Biochemist: The target is translation initiation factor IF-1: MSKSEVIEVEAQVVQALPNTMFRCEFELGGKKHMVLTHIAGRLRKNFIRILPGDNVRLELSPYDLTRGRITRRL

The starting nanobody is: EVQLVESGGGVVQPGGSLRLSCAASGFTIGDYPMYWYRQAAGIERELIAAIIRDGSTYYVDSVKGRFTISRDNSENTMYLQMNSLRAEDTGLYYCARLEIKRRRRRNKLDLIWGQGTLVTVSS

Structure prediction before any mutation:
């Protein structure tokens, strides 16, 4: 029984959404790929603001490439 | 050489069923996360289902309950069973394998695609 492998990518925030969620984009195979993300608890606890246009590091699950977690503002 | 070949597409009435196949060569299908994507005319390819190494499956909401992804490691083949088909399911269906190229602190993601199989749901 194996655990999910975490995939790290860099992305740009396109839109802020309610409930500390964000729509981000990155390149996948040369095309823009949109990802719905939430912020990691560490960022929320440290009051890190995420704004459209920011570059961020995401963690993606290989099981659902349309969802991710923002782990760092770059 | 890694190859994916989809088959099983066709024309079907709303409410009907189809089973798609994705035959893999050049790698063992059970060793990688595998995906089904679909592409309607004028729209980007969208992820619809995934199966991971341990056999766990995931679906986007629009197909959950109607589509079933599975694989047969002895045939090195992945399947998509599509039931209760709707007009909006019309499109070109692709299987894909995730490829990760690691670069320092940043991964580059790519998908290895098949050529696609056409599904048309029409009255």
């Amino acid at each position: 029984m194996s655990k999910s492998e975490v995939i790290e990518v860099e992305a740009q925030v396109v839109q802020a959404l309610p409930n500390t969620m964000f729509r981000c984009e990155f390149e996948l195979g040369g095309k823009k790929h949109m990802v719905l993300t939430h912020i990691a608890g560490r960022l929320r606890k440290n009051f890190i603001r995420i704004l459209p246009g920011d570059n961020v590091r995401l963690e993606l699950s290989p099981y659902d490439l349309t969802r991710g977690r923002i782990t760092r503002r770059l | 050489e890694v190859q994916l070949v989809e088959s099983g597409g066709g024309v079907v009435q709303p409410g009907g069923s189809l089973r798609l196949s994705c035959a893999a060569s050049g790698f063992t299908i059970g060793d990688y996360p595998m995906y089904w994507y679909r592409q309607a005319a004028g729209i980007e390819r969208e992820l619809i289902a995934a199966i991971i190494r341990d056999g766990s499956t995931y679906y986007v909401d629009s197909v959950k309950g109607r589509f079933t992804i599975s694989r047969d490691n002895s045939e090195n083949t992945m399947y998509l069973q599509m039931n209760s088909l709707r007009a909006e399911d019309t499109g070109l269906y692709y299987c894909a394998r995730l490829e990760i190229k690691r670069r320092r602190r940043r991964n580059k993601l790519d998908l290895i695609w098949g050529q696609g199989t056409l599904v048309t749901v029409s009255s």

Which site are we looking at?

Structural biologist: Numbering each chain sequentially, it spans the target's helical S4 and E5, strand residues I7 to E10, F26 to L28 and L60, and loop residues G29 and P62 to L65. Every structure and effect on binding here is predicted by computation, not measured. Each variant is compared with the template, the best design so far.

Biochemist: What do R105E+N107H in CDR3 do?

Structural biologist: The variant is predicted to bind more weakly. Neither it nor the starting design can be placed reliably on the target, so contacts cannot explain the difference.

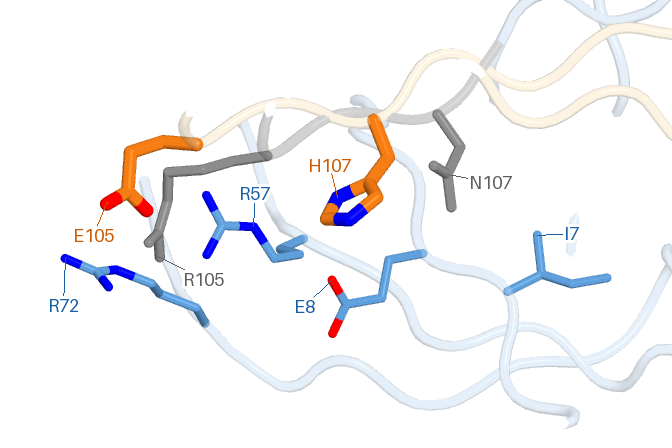
R105E+N107H near target I7, E8, R57 and R72, with old side chains gray, new ones orange and target residues blue. Only one of the repeated predictions is pictured each time, with dashes for its possible hydrogen bonds; the text follows the consensus of the predictions, so the two can differ.

Biochemist: And P33F+R104G, in CDR1 and CDR3?

Structural biologist: This one is predicted to bind more tightly and becomes the template. A defined pose appears, with F33 against target E5, I7 and P62, while G104 makes no lasting contact. The ring plausibly suits that partly nonpolar patch, though either mutation could contribute.

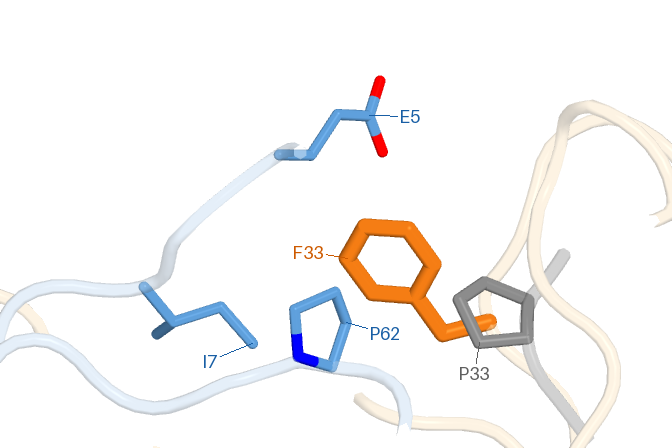
P33F beside target E5, I7 and P62.

Biochemist: What about S56L+T57W in CDR2?

Structural biologist: Predicted binding is far weaker. S56 rests against target Y63 and T57 grazes it, whereas the variant has no reliable placement. The larger side chains may crowd that tyrosine.

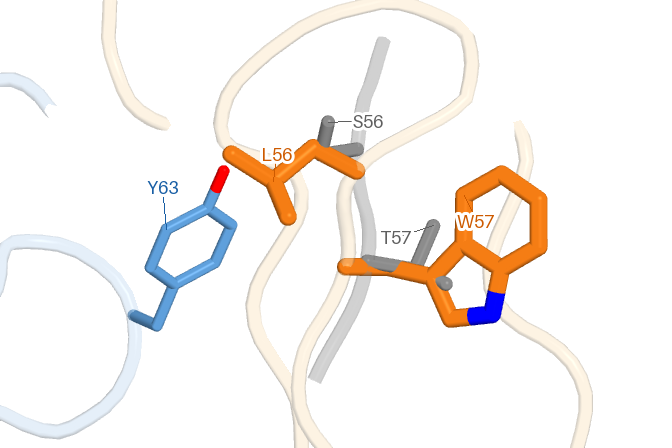
S56L+T57W overlaid on the template's pose near target Y63.

Biochemist: Staying in CDR2, A50F+Y58I?

Structural biologist: It is predicted to bind much more weakly. In the template, both positions contact target Y63, and Y58 also packs against and hydrogen-bonds to target D64. The variant's pose is uncertain, perhaps because phenylalanine cannot fit where alanine sits.

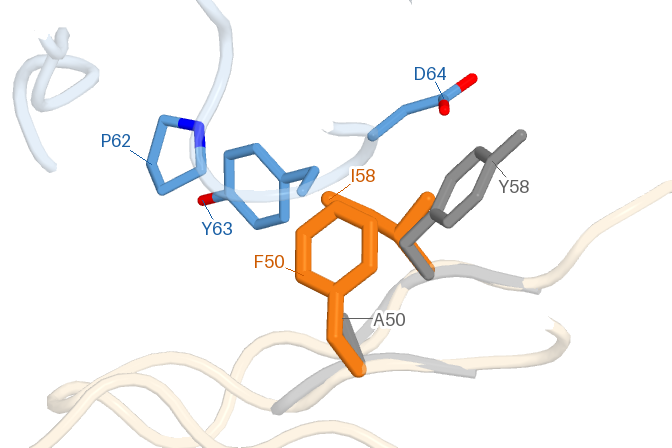
A50F+Y58I overlaid on the template's pose near target P62, Y63 and D64.

Biochemist: How does Y58N+D110N fare?

Structural biologist: It is predicted to bind more tightly, and both mutations carry forward. N58 keeps target Y63 but gives up D64, while CDR3 position 110 stays against target G29. Binder R105 also no longer sits near target R57, so reduced repulsion between positive charges may help.

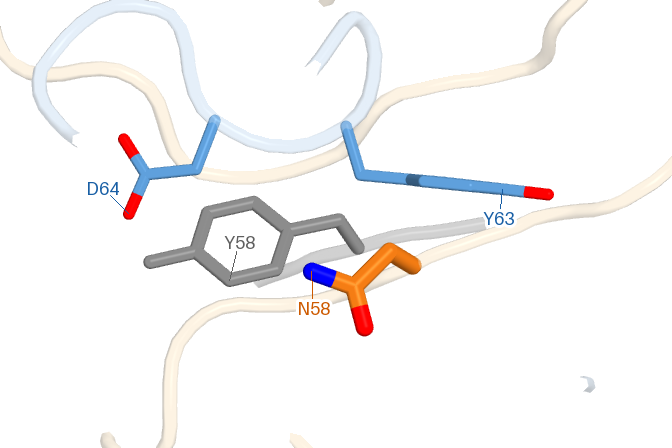
Y58N beside target Y63 and D64.

Biochemist: What about N58H+K101D+N110T?

Structural biologist: Modelled binding weakens. H58 still meets target Y63, and CDR3 position 101 has no stable contact either way. T110 only brushes target L28 and G29, where N110 sits against G29, so looser packing may contribute.

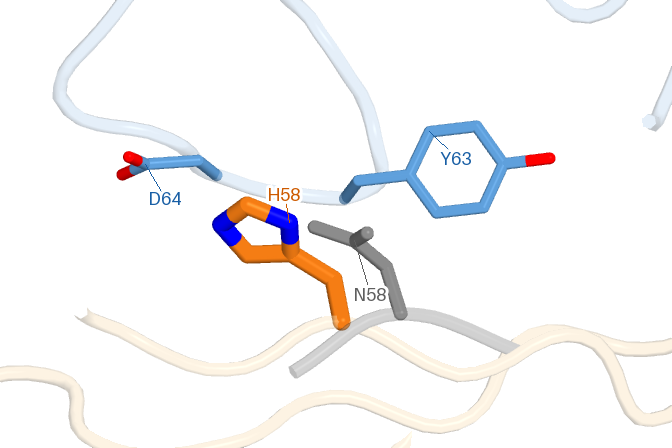
N58H beside target Y63 and D64.

Biochemist: And Y35I+N58Y+L98V, one in each CDR?

Structural biologist: That variant is predicted to bind far more weakly, with no dependable pose. In the template, Y35 hydrogen-bonds to the backbone of target P62, N58 meets target Y63, and Y35 and L98 both contact target L65. Isoleucine lacks tyrosine's hydroxyl and valine has less reach than leucine, which could undo that grip.

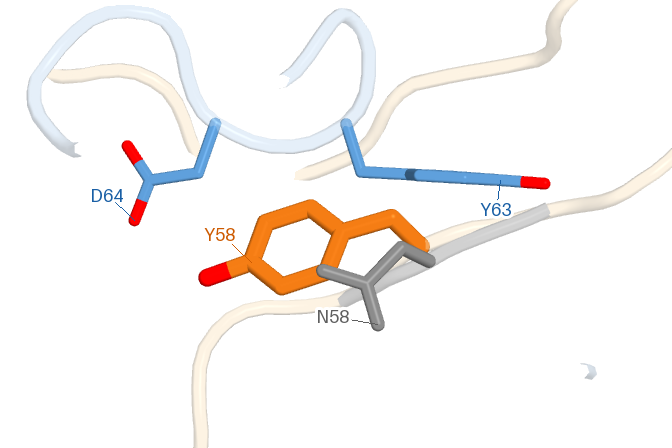
N58Y overlaid on the template's pose near target Y63 and D64.

Biochemist: What happens with N107M+L109M in CDR3?

Structural biologist: Expected binding drops sharply. N107 hydrogen-bonds to the backbone of target E8, while L109 lies against target I7, V9 and F26 and pairs backbones with G29. With the methionines, no clear pose remains. Losing the polar amide, the branched leucine or both could be responsible.

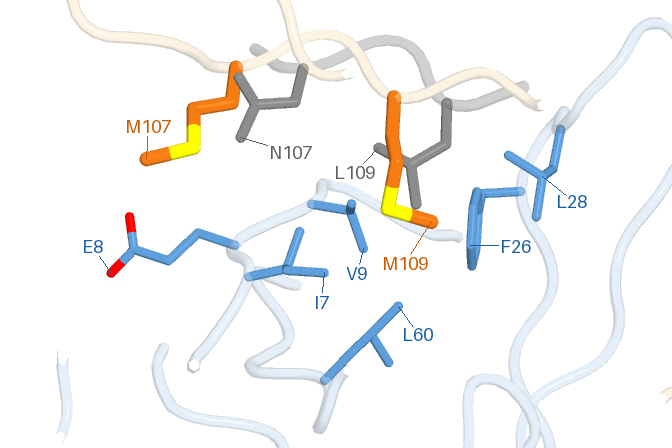
N107M+L109M near target I7, E8, V9, F26, L28 and L60.

Biochemist: How about D54S+R106K+K108I?

Structural biologist: These are predicted to tighten binding, giving a new template. In CDR2, S54 grazes target E5, where D54 has no steady partner. In CDR3, K106 stays against target E10 without arginine's salt bridge, and position 108 remains unengaged. Binder I52 gains contact with target E5, and binder L98 with target I7. Removing a negative charge near E5 may allow a closer fit.

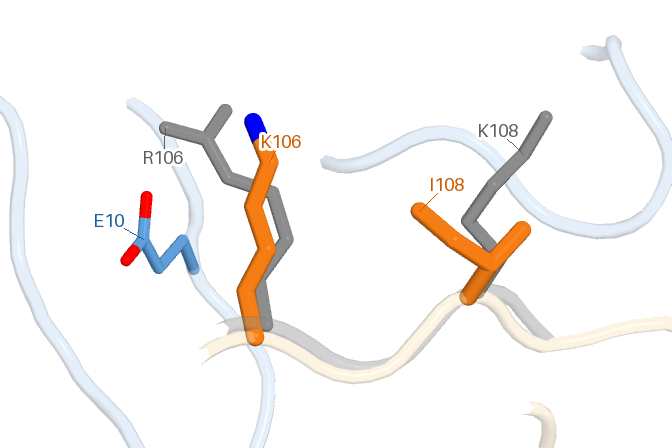
R106K+K108I near target E10.

Biochemist: And F33T+N107Y?

Structural biologist: The pair is predicted to bind much more weakly. T33 only skims target P62, giving up the ring's contacts with target E5 and I7. Y107 leans on target E8 without the backbone hydrogen bond, and binder L98 loses target L65. Both mutations plausibly cost something.

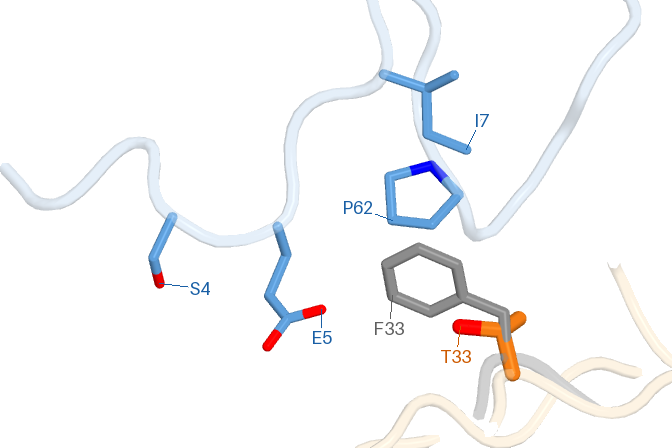
F33T near target S4, E5, I7 and P62.

Biochemist: What of F33Y+N58H+K106R?

Structural biologist: Weaker binding is predicted. Y33 keeps the ring's contacts and adds a hydrogen bond to target E5, H58 stays on target Y63, and R106 regains the salt bridge to target E10. However, binder I52 and L98 lose target E5 and I7, respectively. The added polar bonds apparently do not make up for the other changes.

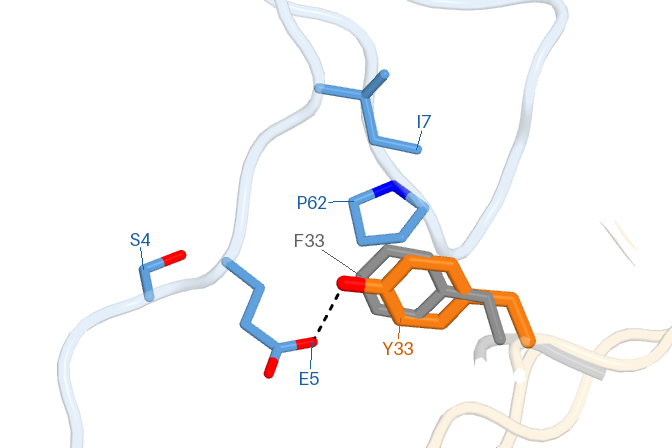
F33Y near target S4, E5, I7 and P62.

Biochemist: Back in CDR2, I52E+R53H?

Structural biologist: This is predicted to bind far more weakly. I52 spans target E5, P62 and Y63, but E52 keeps only Y63, albeit with a hydrogen bond. H53 trades arginine's bond to the backbone of target S4 for a glancing contact with E5, and binder L98 loses target L65. A carboxylate probably sits poorly near the acidic E5.

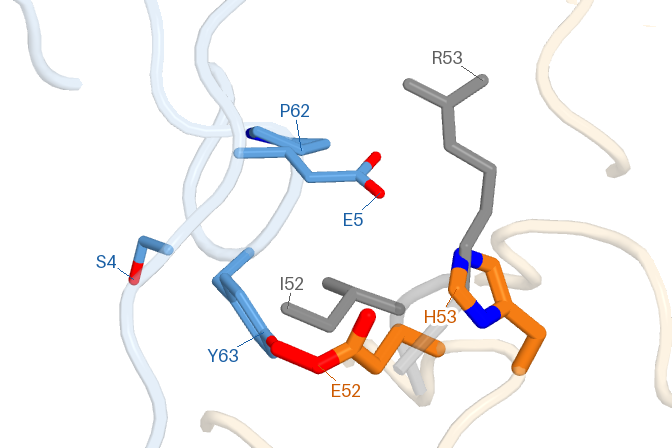
I52E+R53H near target S4, E5, P62 and Y63.

Biochemist: What does F33P+N58H do?

Structural biologist: It greatly weakens predicted binding. Proline holds none of phenylalanine's contacts with target E5, I7 and P62. H58 reaches target D64 as well as Y63, and binder S56 gains a hydrogen bond to Y63, but these seem a poor substitute for the ring.

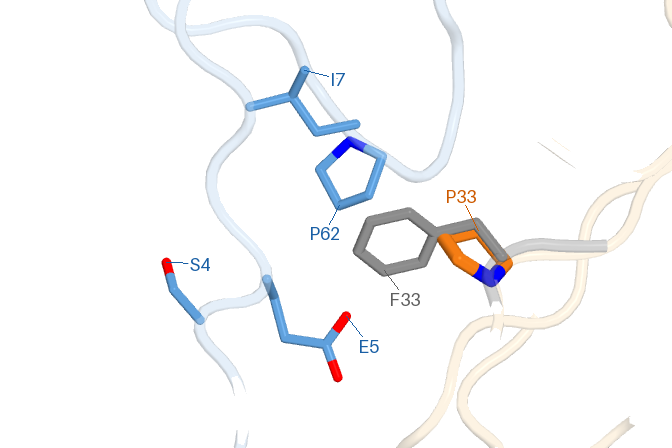
F33P near target S4, E5, I7 and P62.

Biochemist: And I52K+L109R?

Structural biologist: The variant is predicted to bind much more weakly and cannot be placed with confidence. Charged side chains replace I52, which lies on target E5, P62 and Y63, and L109, which covers target I7, V9 and F26. Burying charge against nonpolar surfaces is probably costly, and neither charge has fared well at position 52.

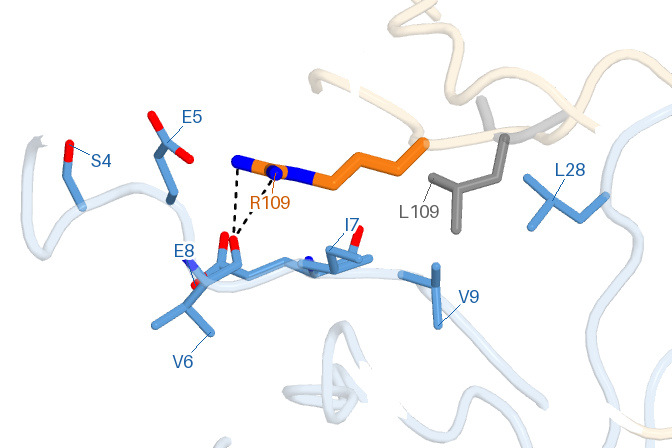
L109R near target S4 to V9 and L28.

Biochemist: How about R53K+L111W?

Structural biologist: Computed binding is far weaker, and the pose becomes uncertain. In the template, R53 bonds to the backbone of target S4, and L111 in CDR3 rests on target L28. Lysine may miss that bond, or tryptophan may be too bulky.

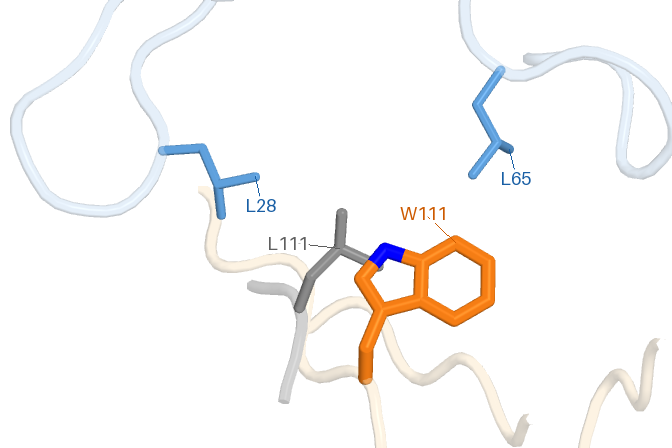
L111W near target L28 and L65.

Biochemist: What about Y32N+S56G?

Structural biologist: It is predicted to bind more tightly and becomes the template. CDR1 position 32 has no stable contact before or after, and G56 merely brushes target Y63, where serine packs against it. The contacts do not explain the gain.

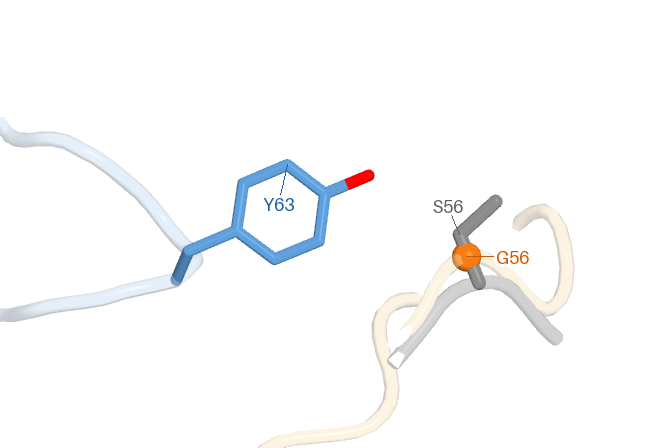
S56G beside target Y63.

Biochemist: Which design is best overall?

Structural biologist: That one, carrying Y32N+P33F+D54S+S56G+Y58N+R104G+R106K+K108I+D110N. It has a confidently modelled interface and is predicted to bind far more tightly than the start. Its sequence is: EVQLVESGGGVVQPGGSLRLSCAASGFTIGDNFMYWYRQAAGIERELIAAIIRSGGTNYVDSVKGRFTISRDNSENTMYLQMNSLRAEDTGLYYCARLEIKRRGRKNILNLIWGQGTLVTVSS

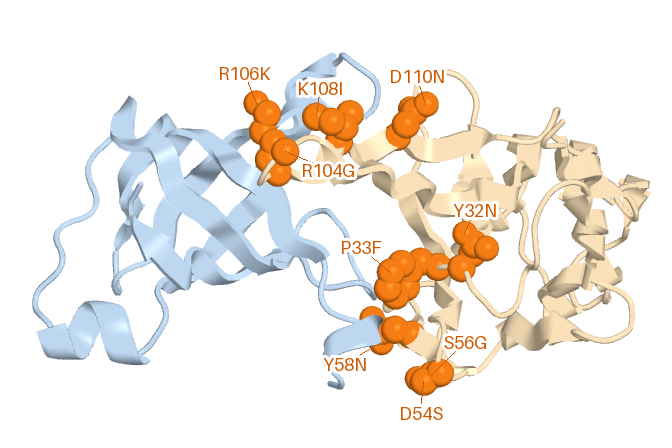
The final complex, with the target pale blue, the binder pale orange and side chains that differ from the start as orange spheres.

Biochemist: So what does this target want from a binder?

Structural biologist: The predictions favor a fitted nonpolar core: phenylalanine at binder position 33 and isoleucine at 52 around target E5 and P62, with binder L98, I100, L109 and L111 covering target I7, V9, F26, L28 and L65. Around it, they favor hydrogen bonds from binder Y35, R53 and N107 to the target backbone at P62, S4 and E8, and from binder S54 to target E5. Compact residues at binder positions 50, 56 and 58 appear to suit target Y63.

They disfavor extra bulk at binder positions 50, 56, 57 and 111, charge at 52 or 109, and losing the ring at 33 or the amide at 107. An added hydrogen bond or salt bridge does not guarantee a predicted gain when packing is lost. Because the mutations come in groups, each of these preferences remains an inference.